Designing a minibinder against a HotDog ACOT-type domain-containing protein

Target: MGAISDETGKEQRKAMKKVEDSRTEQVYVIRSQHINPQGRLFGGYLMQWIDEMAGIVSRRHCGKMVTTASIDNLNFKAGAYQNDMVVLVGRMTYVGRTSMEVRVDTYVEDYRGNRRSINRAYLVMVAVDEEGIPVEVPGLLMETEAEHAEWAGGEKRYLLRKQRRAEGY

Starting binder: SNDITVDILFAKRAFGRKAYLAIIDLNTGESKFALARFPKSMSKSTMRRKSIKLAEKFIRQFPGSEDAKVTYNFPGLDR

Predicted structure:
Amino acid sequence: MGAISDETGKEQRKAMKKVEDSRTEQVYVIRSQHINPQGRLFGGYLMQWIDEMAGIVSRRHCGKMVTTASIDNLNFKAGAYQNDMVVLVGRMTYVGRTSMEVRVDTYVEDYRGNRRSINRAYLVMVAVDEEGIPVEVPGLLMETEAEHAEWAGGEKRYLLRKQRRAEGY
Amino acid sequence: SNDITVDILFAKRAFGRKAYLAIIDLNTGESKFALARFPKSMSKSTMRRKSIKLAEKFIRQFPGSEDAKVTYNFPGLDR
Repeated sequence: MGAISDETGKEQRKAMKKVEDSRTEQVYVIRSQHINPQGRLFGGYLMQWIDEMAGIVSRRHCGKMVTTASIDNLNFKAGAYQNDMVVLVGRMTYVGRTSMEVRVDTYVEDYRGNRRSINRAYLVMVAVDEEGIPVEVPGLLMETEAEHAEWAGGEKRYLLRKQRRAEGY
Repeated sequence: SNDITVDILFAKRAFGRKAYLAIIDLNTGESKFALARFPKSMSKSTMRRKSIKLAEKFIRQFPGSEDAKVTYNFPGLDR
């Protein structure tokens, strides 16, 4: 699927980008400065890394500056500890007109290379121009059944977020 | 009653500053994440105060939170 241009020269309005085009993986080694007084990875660092991953994925998708509009999260009991490797995997799940949803999975990898999931977060990113005004983003090309399922979930979360905003949440 | 931790990190960004909040109920393992944004000109003390107020809003969403022991953690400021 190639880019679509209209007669006005809006080359990226109808562009379609694959989920895999923006999928990103990043690894952090947990050191003593990352540990909170309770002996776990400080949640503020984890949150920052998740936000930054969503920024990377969404920027790769749209080619524009991005800002975080909201963060939804799943509740996990698992933590991360000193000398763990924390792995973040980000991918696009759903695209609106100017908005993008990014799923960020967080894993802990032990010395033997085994990974356990400790978090899954969904972030809504908005593409913006130099003045912070929302701009349109390319569509999402889904190539697998799993990606179609992620889109369906993303659409459901999008509608739920709209409902919460209308109710003042 | 529950023990709750609030991990707060401040970061500078192009359009201002952010606070990243992770609010964790240590008894259930349930967590909530929140993001706050502040103007570039806002002082650290004001950002800290406003971030704590935001955290209190999320803390109230945990069952039994009215009796909770709450600990606030800041990187580089936790001592």

The target site combines a helix bearing Gly43, Gly44, Met47, Asp51 and Glu52, a loop including Asn36, Gln38 and Phe42, and a stretch from Thr68 to Phe76. The 79-residue binder faces it mainly with its strands. All structures and outcomes here are computed predictions, unverified by experiment. Each round edits the best design so far, called the baseline.

Only variants predicted to bind better are kept. Does F33K qualify?

Result: It doesn't; predicted binding goes down. Binder Phe33, on strand 3, rests against target Met47 and Asn73. Lysine contacts target Met47, Leu74 and Phe76 and hydrogen-bonds to Asn119, but placing a charge among hydrophobic residues probably costs more than that bond returns.

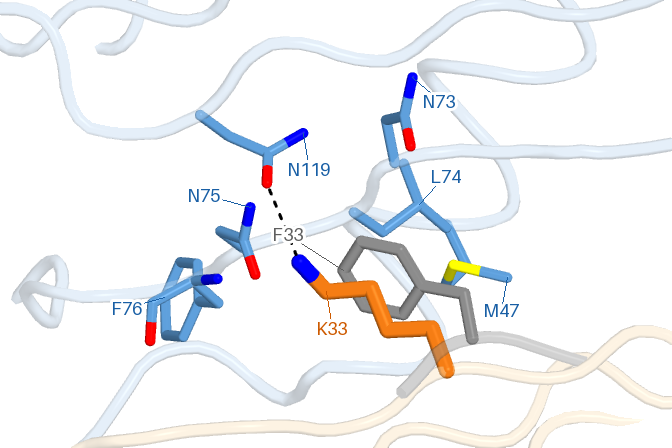
F33K, with the old side chain gray, the new orange, and target residues including Met47, Phe76 and Asn119 blue. Each close-up shows one of several predicted models, with close polar atoms joined by dashes; the text follows the consensus of the predictions, so the two can differ.

In which direction does K57R push predicted binding?

Result: Nowhere; it stays put. Neither side chain at this helix 1 position makes lasting contact with the target.

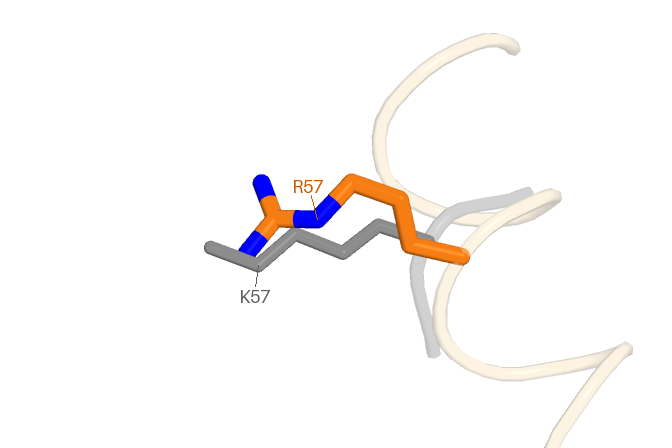
K57R, with no target residue near enough to draw.

What's the predicted binding verdict on T71S?

Result: Indifferent, with no real change. On strand 4, threonine only grazes target Gln38, so little seems lost when serine falls out of contact.

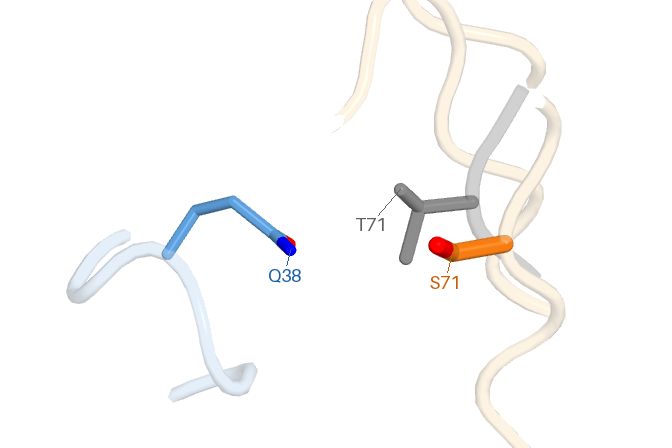
T71S beside target Gln38.

Where does Y20I stand against the baseline in predicted binding?

Result: Behind it. Binder Tyr20, on strand 2, lies against target Met47, Gln48 and Asp51, hydrogen-bonding to the last. Isoleucine loses that bond and the Gln48 contact, suggesting that tyrosine's reach and hydroxyl matter. Binder Asp7 also trades its bond to target Asn36 for one to Gly44.

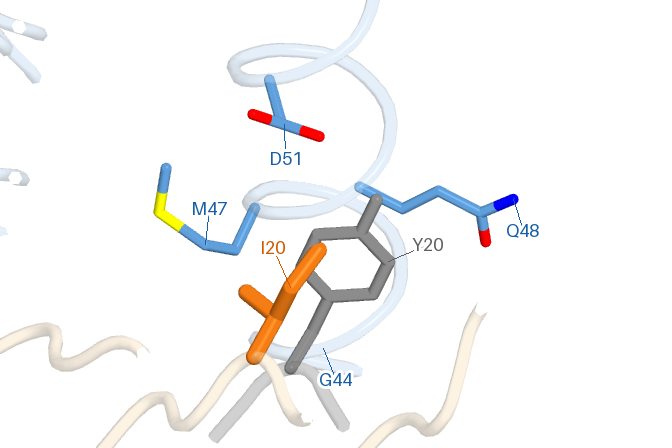
Y20I near target Met47, Gln48 and Asp51.

Does L9W qualify as an improvement?

Result: It doesn't; modelled binding falls. On strand 1, tryptophan meets target Gly44, Tyr45 and Gln48 just as leucine does. Its bulk may displace its neighbours, since binder Thr5 loses target Gln38 and binder Asp7 loses its bond to target Asn36.

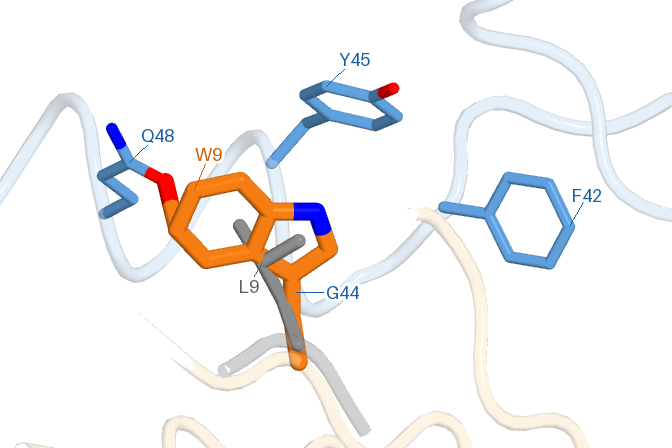
L9W near target Gly44, Tyr45 and Gln48.

Which way does R13K move predicted binding?

Result: Neither way. Both residues form a salt bridge from strand 1 to target Glu52, so either positive side chain appears sufficient.

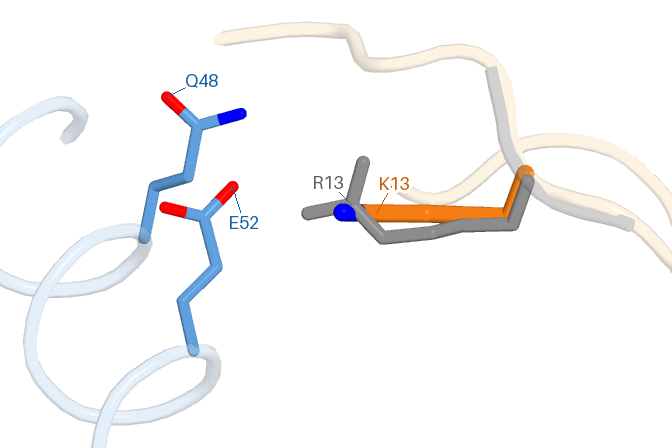
R13K beside target Gln48 and Glu52.

What's the verdict on N73P?

Result: Indifferent; expected binding is about the same. Binder Asn73, on strand 4, touches target Pro37 and Phe42 and hydrogen-bonds to Gln38. Proline retains only Pro37, and the contacts don't explain why this is tolerated.

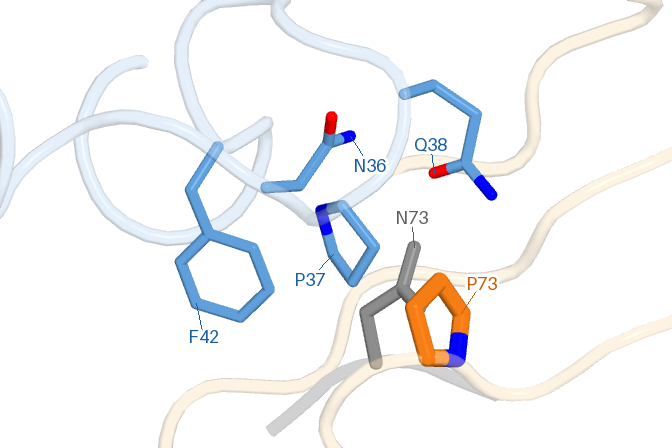
N73P near target Pro37, Gln38 and Phe42.

Where does Y20N stand relative to the baseline?

Result: Far behind in predicted binding. Asparagine still touches target Met47 and Gln48 but loses Asp51 entirely, and binder Arg13 loses its salt bridge to target Glu52. As with isoleucine, a shorter side chain seems unable to replace tyrosine's ring and hydroxyl.

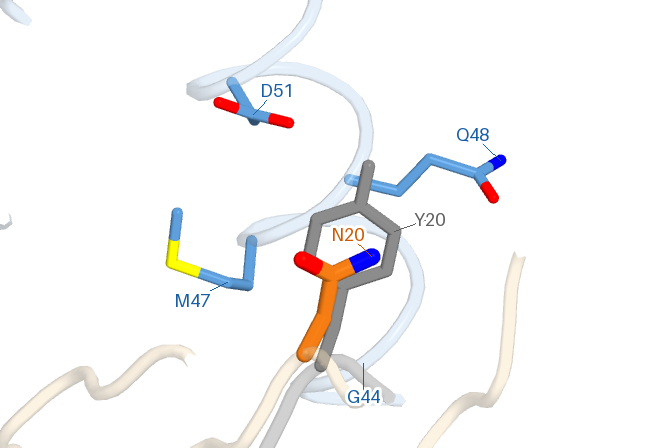
Y20N near target Met47, Gln48 and Asp51.

Does T5V earn a place?

Result: It does; predicted binding goes up, and this becomes the baseline. On strand 1, valine sits against target Gln38 as threonine does. Swapping a hydroxyl for a methyl may make burial cheaper, though the contacts themselves show no gain.

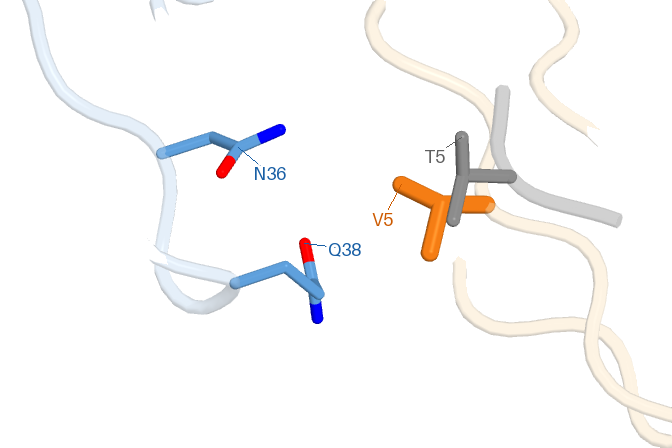
T5V beside target Asn36 and Gln38.

In which direction does F33M/L35T push predicted binding?

Result: Nowhere, so neither edit is kept. Binder Phe33 now touches target Leu46, Met47 and Phe76; methionine adds Gly43 and Leu74, with a backbone hydrogen bond to the latter. Further along strand 3, threonine exchanges leucine's contacts with target Thr68 and Ile71 for Met47. Gains and losses may cancel, but this round cannot separate them.

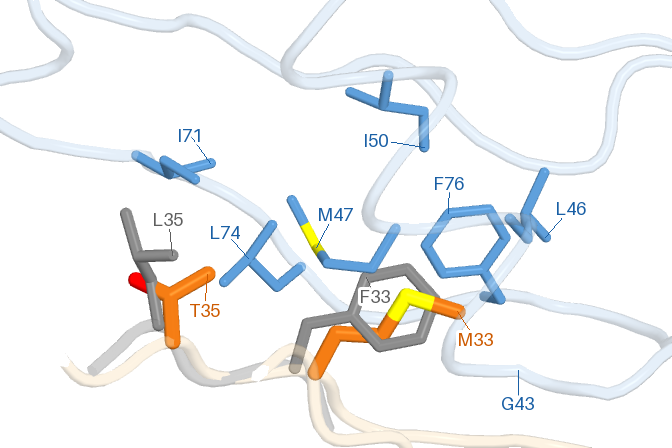
F33M/L35T near target Met47, Ile71, Leu74 and Phe76.

What's the binding verdict on F33L?

Result: Favorable, with stronger predicted binding, and the edit joins T5V in the baseline. Leucine keeps target Met47 and Phe76, gives up Leu46, and hydrogen-bonds through its backbone to target Asn73. A compact hydrophobic side chain may fit here better than a ring or a charged lysine.

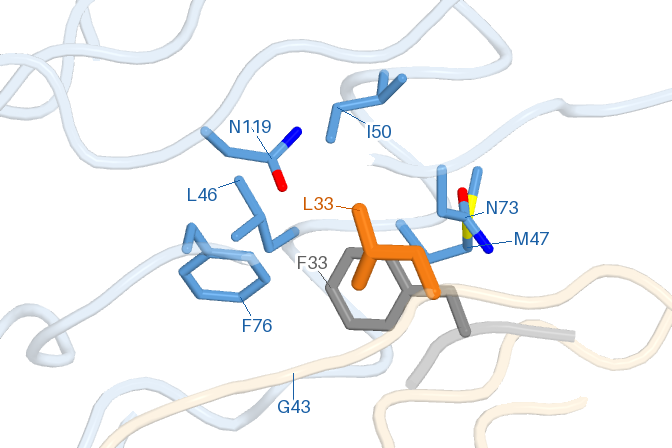
F33L near target Met47, Asn73 and Phe76.

Where does E30Q/P75R stand in predicted binding?

Result: Ahead of the baseline, and both edits carry forward. On strand 4, arginine keeps proline's contact with target Phe42, adds Tyr45, and hydrogen-bonds to the backbones of Gln33 and Ile35. On strand 3, glutamine loses glutamate's contact with target Asn75, while binder Ser31 gains a bond to the backbone of target Phe76. Arginine's new bonds are a plausible cause, but neither edit is tested alone.

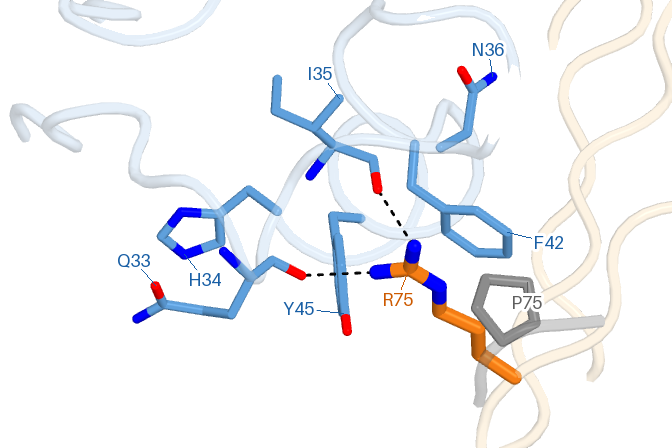
P75R near target Gln33, Ile35, Phe42 and Tyr45.

Does A14R qualify for keeping?

Result: It doesn't; computed binding is flat. Alanine in this binder loop has no stable target partner. Arginine reaches target Met65, apparently to little benefit.

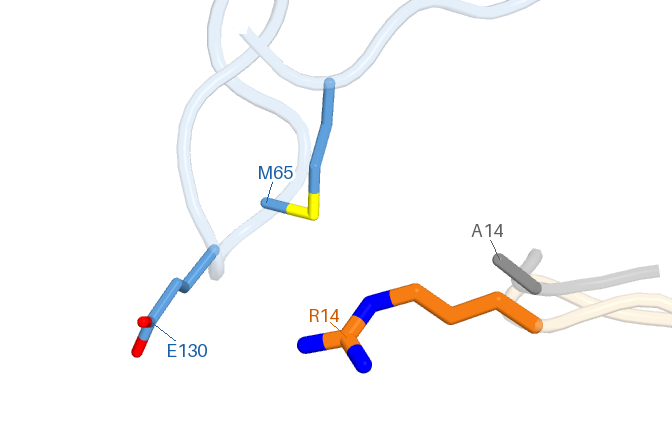
A14R beside target Met65 and Glu130.

Which way does K32V push predicted binding?

Result: It stays put. Lysine on strand 3 merely brushes target Leu74 and Asn75, which probably explains why valine can do without them.

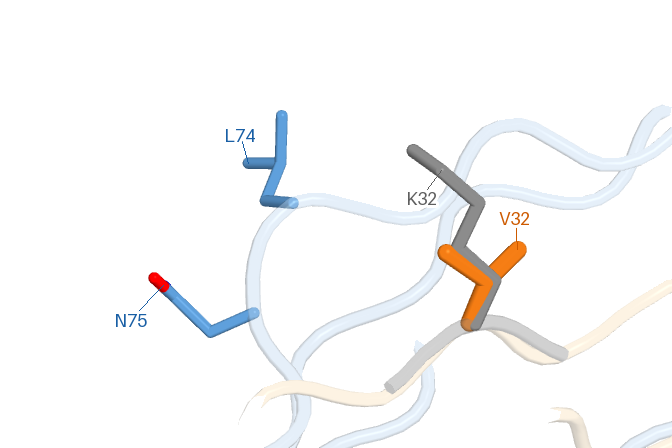
K32V beside target Leu74 and Asn75.

What's the verdict on S31A?

Result: No real change in predicted binding. Serine on strand 3 touches target Phe76 and hydrogen-bonds to its backbone. Alanine bonds there through its own backbone, so the hydroxyl seems dispensable.

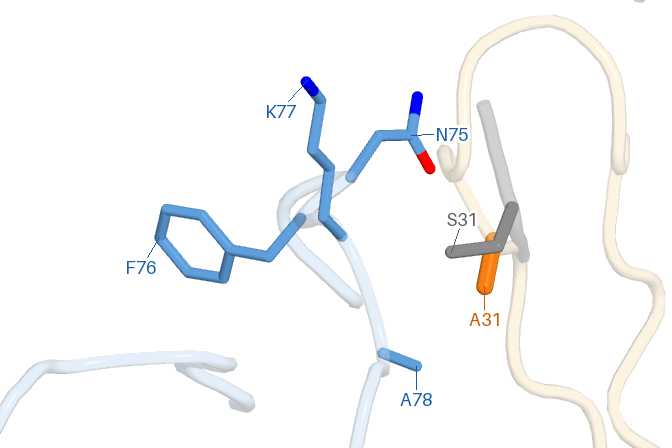
S31A near target Asn75, Phe76 and Lys77.

Where does D7F stand against the baseline?

Result: Far behind in predicted binding. Binder Asp7, on strand 1, hydrogen-bonds to target Asn36 and the Gly43 backbone. Phenylalanine still touches target Asn36 and Phe42 but can form neither bond. Its bulk probably disturbs neighbours too, as binder Val5 loses its contact with target Gln38 and binder Asn73 loses its hydrogen bond there.

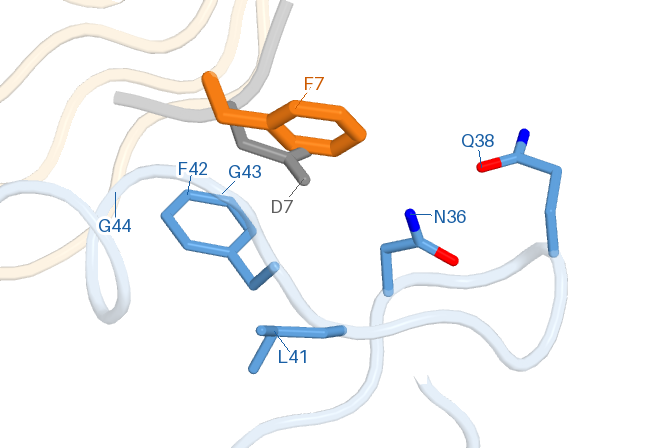
D7F near target Asn36, Phe42 and Gly43.

The best design carries T5V/E30Q/F33L/P75R and is predicted to bind far better than the start, with a confidently modelled interface.

Final binder: SNDIVVDILFAKRAFGRKAYLAIIDLNTGQSKLALARFPKSMSKSTMRRKSIKLAEKFIRQFPGSEDAKVTYNFRGLDR

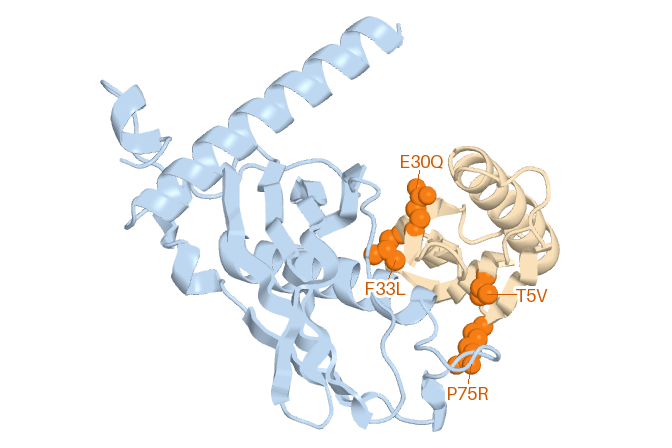
The final complex, with the target pale blue, the binder pale orange and the changed side chains as orange spheres.

The predictions favor aspartate at binder position 7, bonding to target Asn36 and Gly43, and tyrosine at 20, spanning the target helix to Asp51. Around these, they favor modest hydrophobic side chains: valine at 5 against target Gln38, leucine at 9 against target Gly44 and Tyr45, and leucine at 33 against target Met47 and Phe76. Either arginine or lysine at 13 suits target Glu52. Arginine at 75, reaching the target backbone, is favored in combination with glutamine at 30.

The edits tried at the binder's peripheral positions 14, 32, 57 and 71 make little predicted difference. The changes to avoid, by these predictions, are bulky aromatics at 7 or 9, shorter side chains at 20, and lysine at 33.